Tuning a nanobody against MtrA

A glutamate on a loop of MtrA, the DNA-binding response regulator targeted here, was the hub of the binding site: all three CDRs of the starting nanobody reached it. Every structure and outcome below reflects how a structure-predicting model saw the interface, and none comes from an experiment.

Target sequence: MQPKILVVDDDPAINEMLTIVLEAEGFDTSSVQDGAEAVEAFHTYDPDLVLLDLMLPGVNGIDICREIRRTSAVPIVMLTAKTDTVDVVLGLESGADDYITKPFKPKELIARIRARLRRVDDEPAEVLKIGDLTIDVPQHMVSRGDEEIALTPLEFDLLLEMARKPNQVHTRDELLETVWGYRNASDTRLVNVHVQRLRSKIELDPEHPEIILTVRGLGYKTGKPGV

Starting nanobody: QVKLEESGGGSVQAGGSLRLSCAASGHTLFIQSMGWFRQVPGKEREGVARIYTYGGRTWYADSVRDRFTISQDNAKNTVYLQMNSLKLEDTAIYYCTLARGSGDDDDDFIEVWGQGTQVTVSS

The two are predicted to dock like this:
């Protein structure tokens, strides 16, 4: 079974190149040039990952990202020529998992895609407790008592990485490597925005977090279980 | 740099409904939450409702739970407060608030307040 990649980009040359590269790597591919058709194509194709250009004519790529995320936790990787804080942060706040700058290297593109398409069956059998949360690693589930808390796969991986080493400081560069799969220095805004997203979902009061704690100037850690 | 514009206040009979709106403009990145406080003259401000930007989680004061509903638009720049089954005790100046971060790895939040809109409930 081939993983399915939806490509949303108005540039026909980019779409053709991505289709060739992705199919050579064993992915099924569908592409959309008209951003107005992207959400319908997403529901029809039912992809395992979306590559989404933010700079589409006539349609805001951020709005496409928001609409897809409203009903789906499928990984969204932005394609952008811009690294400006406004565009990147807004895309991440709107639900994107990662981004790739144009022009991109095919090997890096494939590595980003494979990092997001991890298989649950490879996870060790493990149940963790952190704060008042229970993390069921084989089921990829987080709960507070009987209430399940829905996380995207990347939000889950971020929480799990810190929960496995509680009360230990995780630098943003370490989290980029272990959670996002970057081997070189990359954009720490990926971490900061995802911590904000995660806190909004798991903290009783995200403005006074008790589970994911900031260590100013260093990074983040999880608090102790049960307190 | 962030401005809050409230609308929808006014007078209504007890048991009635009002809908408040608050639009954020300017530097709107890193918004953690938006919400409402209210103040009766001579008393301290009290929280009414809050919505968190990602995930859509909400908080309500016990006095308004089940009567008031907070929601956001898709862009997360506008927050609404639907106020149903209004009581005389709901008469107050209602302030829109938001909390925004710096985008760095600190937990410092800047709290921004609107100018307030009067809600008056009469018998």

Residues are numbered sequentially along each chain, without an antibody numbering scheme. The hub was the target's Glu207. Nearby, the nanobody's CDR1 and CDR2 lay against the target helix carrying Gln196 and Ser200, while aspartates in CDR3 met the target's Arg172, Arg199 and Arg216. Mutations always refer to the nanobody. Each candidate was built from and compared with the baseline, the best design up to that point, beginning with the starting sequence.

1. With Gln32Arg in CDR1, the modelled interface deteriorated. The glutamine had rested against the target's Pro206 and Glu207, and the candidate could not be placed reliably on MtrA. A positive charge beside a glutamate looks attractive, but the longer arginine may not have fitted the space. The baseline stayed as it was.

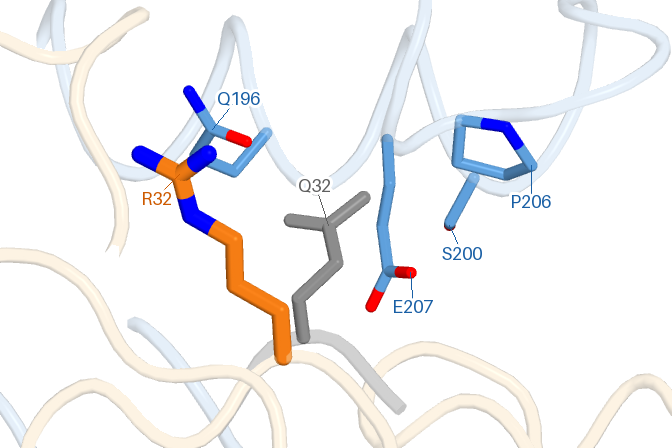
Gln32Arg near the target's Gln196, Ser200, Pro206 and Glu207, with the old side chain gray, the new one orange and target residues blue. In every panel, a dashed line is a polar contact in that particular model; the text counts only contacts that most of the models share.

2. Arg57Gln, in CDR2, made the modelled interface deteriorate. Arginine had hydrogen-bonded to the backbone of the target's Glu203 and Leu204 and leaned on Leu204. No dependable binding geometry emerged with glutamine, which is shorter and has fewer donors to offer backbone carbonyls. Arg57 was retained.

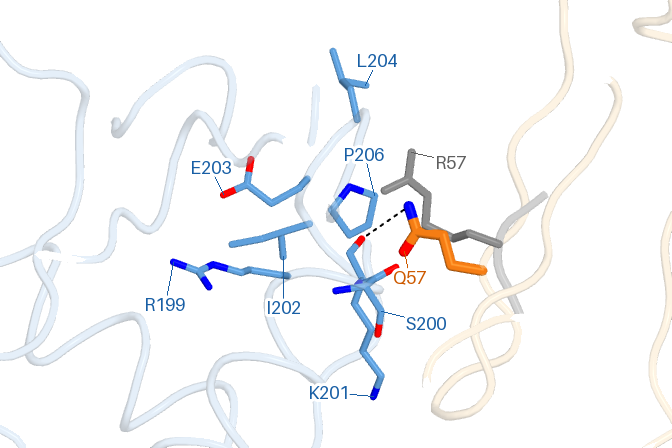
Arg57Gln beside the target's Ser200, Lys201, Glu203 and Leu204.

3. The modelled interface deteriorated under Gln32Asn + Gly103Asp. Gln32 had touched the target's Pro206 and Glu207, and the backbone of Gly103 in CDR3 had hydrogen-bonded to the target's Asn192. The candidate's placement was uncertain. Either the shorter amide or an extra charge in an already acidic loop could have been responsible, and both were dropped.

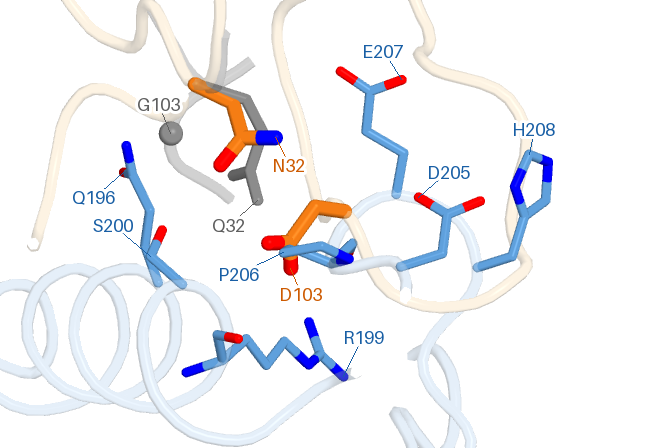
Gln32Asn + Gly103Asp laid onto the earlier design's pose, with the target's Gln196, Pro206 and Glu207.

4. Ile31Val + Tyr54Leu led to a deterioration of the modelled interface. Ile31 in CDR1 had bonded to the target's Gln196 through its backbone, while the Tyr54 ring in CDR2 lay against the target's Arg197 and Ser200. No trustworthy complex was predicted. Valine keeps the same backbone, so losing the ring is the likelier cause, though the pair was not separated. Neither was kept.

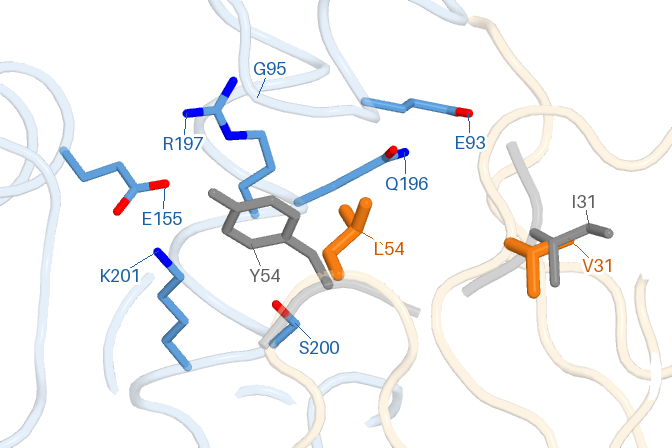
Ile31Val + Tyr54Leu near the target's Glu155, Gln196, Arg197 and Ser200.

5. For Phe30Ser + Tyr54Val, the modelled interface deteriorated. Phe30 in CDR1 had covered the target's Val89 and made a backbone hydrogen bond to Glu93. The candidate found no settled position. Removing both aromatic rings probably cost too much contact surface, although their shares are unknown, and the baseline stood.

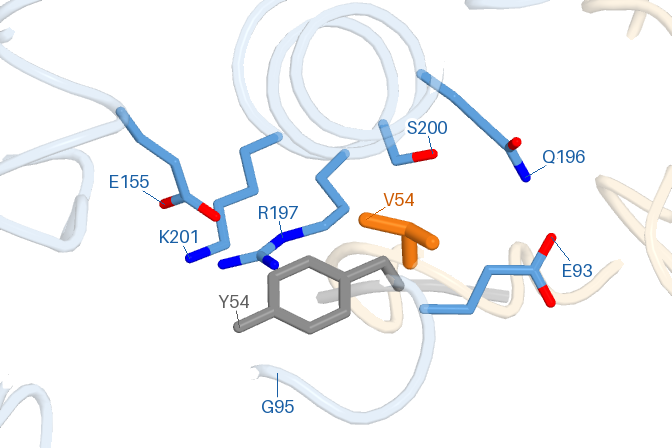
Tyr54Val laid onto the earlier design's pose, with the target's Glu155, Arg197 and Ser200.

6. Gly55Ser, in CDR2, improved the modelled interface greatly. Glycine had only grazed the target's Lys201. Serine nestled against Ser200 and Lys201 and hydrogen-bonded to both the side chain and backbone of Ser200. Its neighbours gained too: Tyr54 bonded to the target's Glu155 and Arg197, and Arg57 to the Ser200 backbone, although Gln32 left Glu207. A small hydroxyl group apparently filled a polar gap and seated the whole loop. This candidate became the baseline.

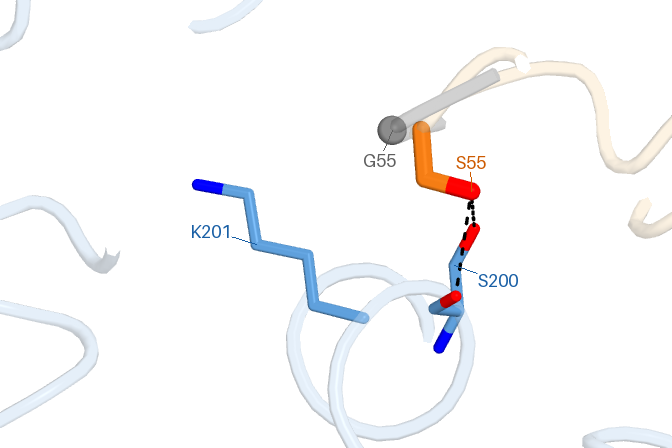
Gly55Ser beside the target's Ser200 and Lys201.

7. After Arg57Tyr, the modelled interface deteriorated sharply. The arginine had been bonding to the backbone of the target's Ser200, Glu203 and Leu204, and without it the docking became unreliable. A rigid ring with one hydroxyl presumably could not replace a flexible, donor-rich side chain at the end of this helix. The mutation was discarded.

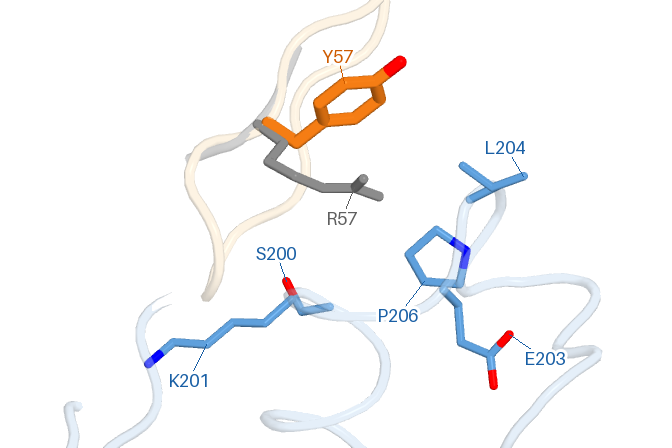
Arg57Tyr laid onto the earlier design's pose, with the target's Ser200, Glu203 and Leu204.

8. Gln32Asp + Asp108Glu brought a large deterioration in the modelled interface. Gln32 had rested on the target's Pro206, and Asp108 in CDR3 had formed a salt bridge with the target's Arg216. The new arrangement could not be predicted with confidence. Asp32 would put a negative charge near Glu207, a plausible problem, whereas the CDR3 mutation conserved charge. The baseline was unchanged.

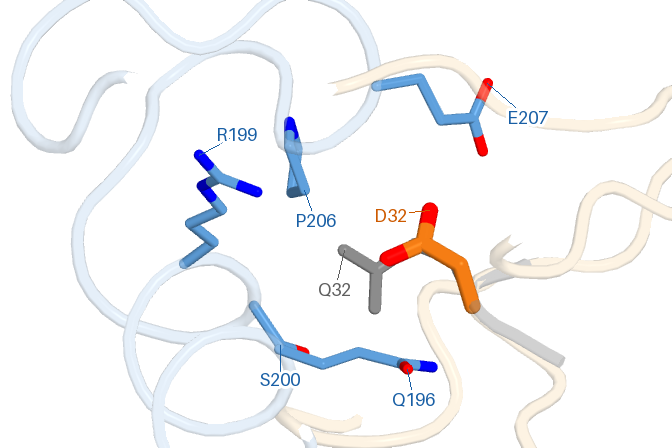
Gln32Asp laid onto the earlier design's pose, with the target's Gln196, Pro206 and Glu207.

9. With Asp108Glu + Phe109Leu, both in CDR3, the modelled interface improved. Leu109 lay against the target's Glu207 as phenylalanine had, while Glu108 gave up the Arg216 salt bridge and had no consistent partner. Tyr52 gained contact with Glu207, Ala99 lost it, and Gln32 slipped off Pro206. These contacts do not explain the gain, but the tolerance of Glu108 here points to Asp32 as the trouble in candidate 8. Both mutations entered the baseline.

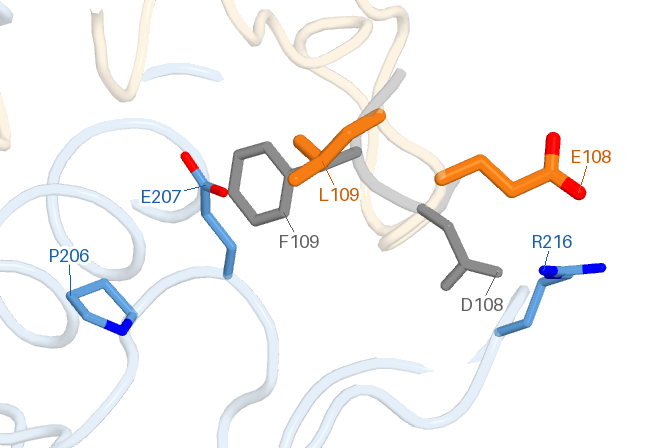
Asp108Glu + Phe109Leu with the target's Pro206, Glu207 and Arg216.

10. Gln32Leu + Glu111Lys improved the modelled interface. In the baseline, Gln32 had hydrogen-bonded to the target's Gln196; leucine instead fitted against Gln196, Pro206 and Glu207. In CDR3, Glu111 had lacked a regular partner, and lysine formed a salt bridge with Glu207. Phe30 reached the target's Val193, and the backbones of Phe30 and Ile31 bonded to Gln196, while Tyr52 lost Glu207 and Gly103 lost Asn192. Nonpolar filling and the charge reversal could each have helped, and both were carried forward.

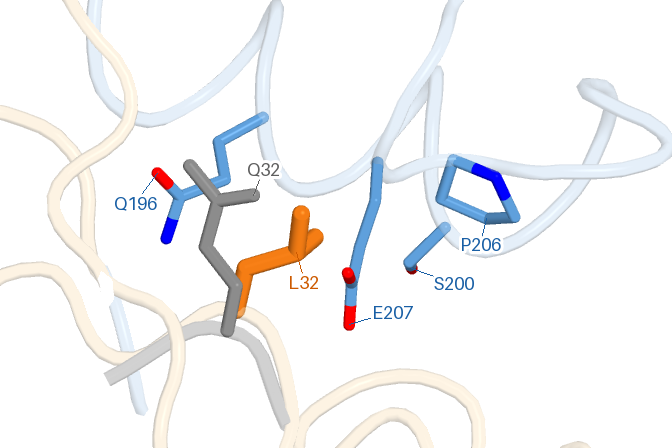
Gln32Leu among the target's Gln196, Ser200, Pro206 and Glu207.

11. The modelled interface deteriorated severely with Leu32Phe + Asp104Phe. Phe32 kept leucine's partners and added the target's Ser200, but Phe30 lost Val193 and the CDR1 backbone bonds to Gln196 disappeared. New contacts from Tyr52 to Glu207 and Tyr54 to Glu93 did not compensate. In CDR3, Asp104 had brushed the target's Arg172 and Asn192, and Phe104 brushed only Asn192. The larger ring at 32 may have displaced CDR1, though the lost charge could also have mattered. Both were rejected.

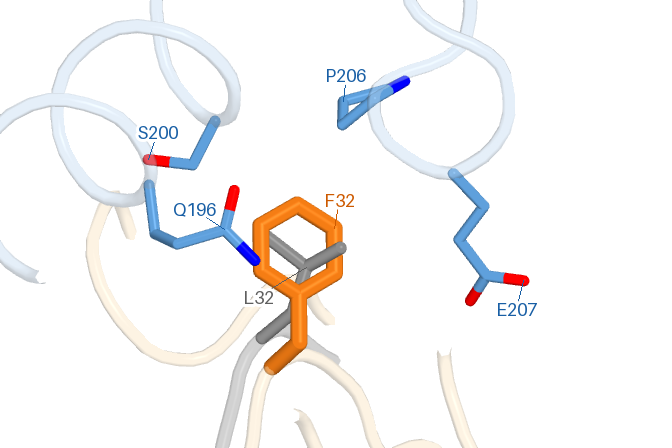
Leu32Phe among the target's Gln196, Ser200, Pro206 and Glu207.

12. Ser33Thr, in CDR1, caused the modelled interface to deteriorate. Threonine preserved serine's hydrogen bond to the target's Glu207 and also pressed against it, but Arg50 in CDR2 lost its contact and salt bridge with that glutamate. The added methyl group seemingly crowded out a more valuable partner, so Ser33 stayed.

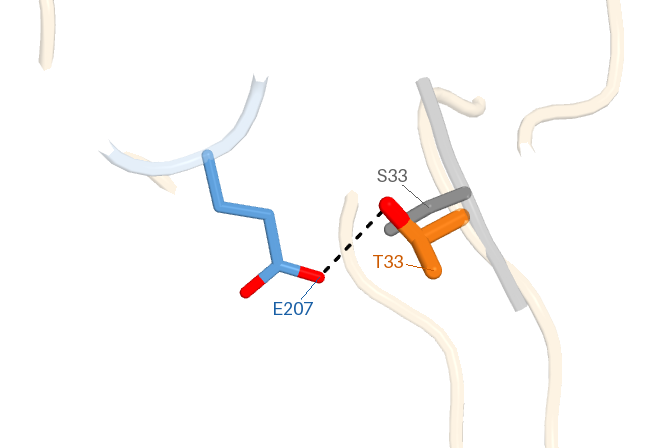
Ser33Thr beside the target's Glu207.

13. Leu29Phe left the modelled interface essentially unchanged. This CDR1 leucine had covered the target's Val86, Val89 and Leu90, a hydrophobic patch on a helix. Phenylalanine kept Val86 and Leu90 but missed Val89. The patch seemed to accept either side chain without rewarding extra bulk, and the baseline kept leucine.

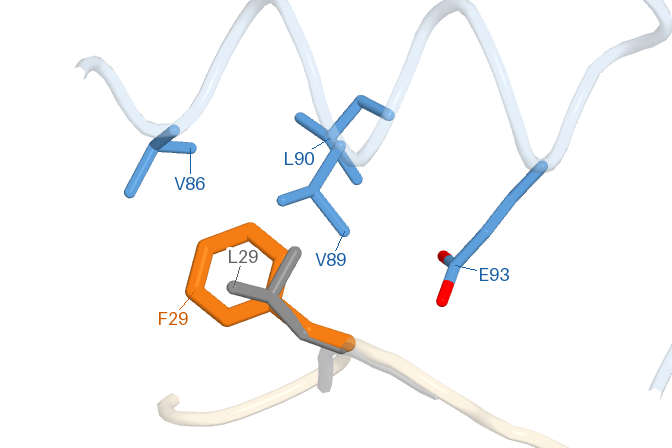
Leu29Phe over the target's Val86, Val89 and Leu90.

14. With Tyr52Phe in CDR2, the modelled interface held about level. The ring remained on the target's Pro206, the hydrogen bond to Asp205 went, and Tyr54 and Ser55 gained contacts with Ser200. The hydroxyl therefore appeared dispensable, or its loss was offset by those neighbours. Tyr52 remained in the baseline.

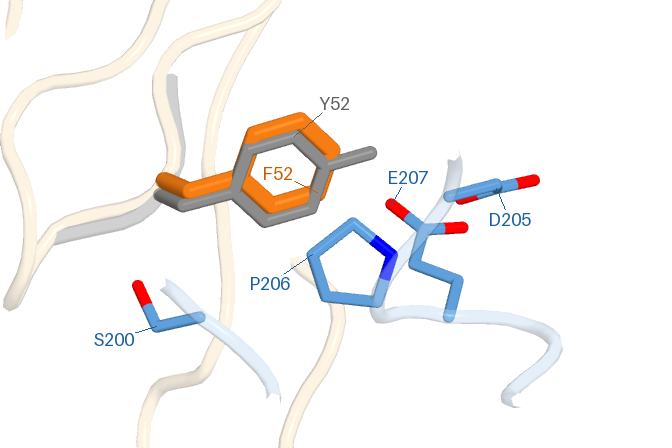
Tyr52Phe near the target's Ser200, Asp205, Pro206 and Glu207.

15. Under Arg57Ser + Leu109Ile, the modelled interface deteriorated. Arg57 had lain along the target's Lys201 and bonded to the backbone of Ser200, Glu203 and Leu204; the short serine only skimmed Ser200. Ile109 also drew back from the target's Glu207, which leucine had contacted well. Either loss could have contributed, and neither mutation was adopted.

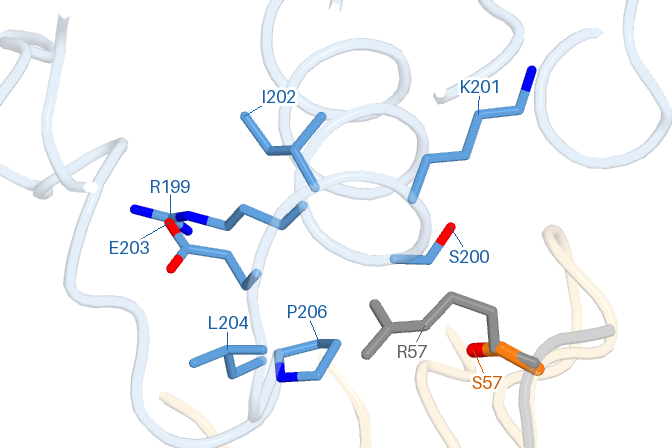
Arg57Ser beside the target's Ser200, Lys201, Glu203 and Leu204.

16. Leu29Arg + Arg57Ile produced a steep deterioration of the modelled interface. Arg29 still reached the target's Val86, Val89 and Leu90, but brought a charge to a nonpolar patch. Ile57, whose side chain cannot hydrogen-bond, made no lasting contact with MtrA. That fits the other replacements of Arg57, although a cost from Arg29 cannot be excluded. The baseline stood.

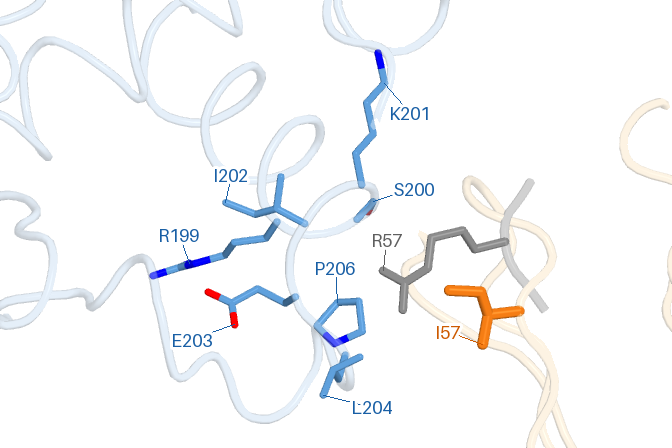
Arg57Ile beside the target's Ser200, Lys201, Glu203 and Leu204.

17. When Asp105Leu was made in CDR3, the modelled interface deteriorated. Aspartate had formed a salt bridge with the target's Arg172, with backbone hydrogen bonds to Arg172 and Gly217. Leucine exchanged these for broad contact with Arg172, Thr214 and Gly217 through Tyr220. Asp104 took over the salt bridge, Gly103 regained Asn192 and Tyr54 met Ser200, but Asp106 and Glu108 lost their baseline contacts with Arg216, and Arg57 left Lys201. Wider nonpolar contact apparently could not replace the polar network, so Asp105 was kept.

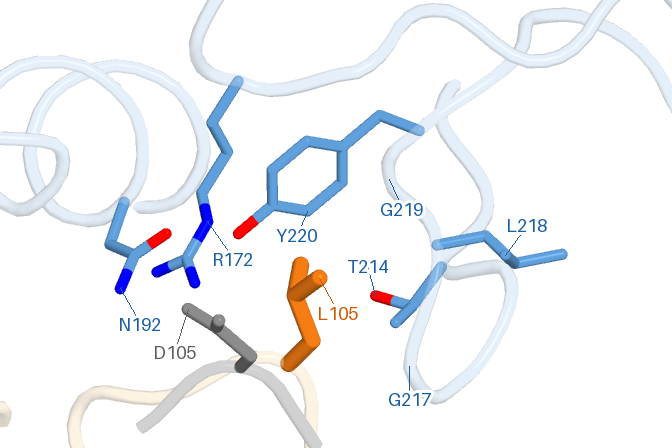
Asp105Leu with the target's Arg172, Thr214, Gly217 and Tyr220.

The best design was candidate 10, carrying Gln32Leu + Gly55Ser + Asp108Glu + Phe109Leu + Glu111Lys. Its modelled interface was confidently predicted and greatly improved over the start, though real binding remains untested.

Final nanobody: QVKLEESGGGSVQAGGSLRLSCAASGHTLFILSMGWFRQVPGKEREGVARIYTYSGRTWYADSVRDRFTISQDNAKNTVYLQMNSLKLEDTAIYYCTLARGSGDDDDELIKVWGQGTQVTVSS

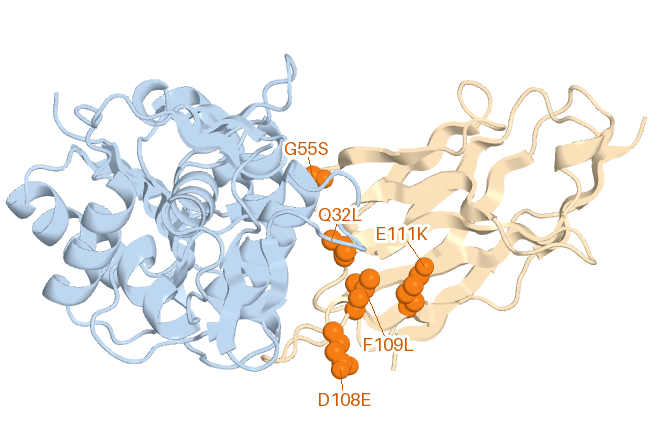
The whole final complex, with the target pale blue, the nanobody pale orange and the side chains that differ from the start as orange spheres.

Around the target's Glu207, the predictions favored positive partners at nanobody positions 50 and 111, an unbranched serine at 33, and leucines at 32 and 109, though the lysine and leucines arrived in paired mutations. At 32, candidates with arginine, asparagine, aspartate or phenylalanine all fared worse.

Along the target's Ser200 helix and the following loop, they favored Ser55, the clearest single gain, together with Tyr54 and the long, hydrogen-bond-donating Arg57. Every candidate that replaced Tyr54 or Arg57 deteriorated. Elsewhere there was some freedom: tyrosine or phenylalanine at 52 suited Pro206, and leucine or phenylalanine at 29 suited the Val86 patch, with Phe30 alongside.

Facing the target's Arg172, Arg199 and Arg216, the predictions favored an acidic CDR3, with Asp105, Asp107 and Glu108 supplying the final salt bridges. They argued against trading this polar pairing for hydrophobic surface, or adding bulk near Glu207 that displaces a neighbour's bond.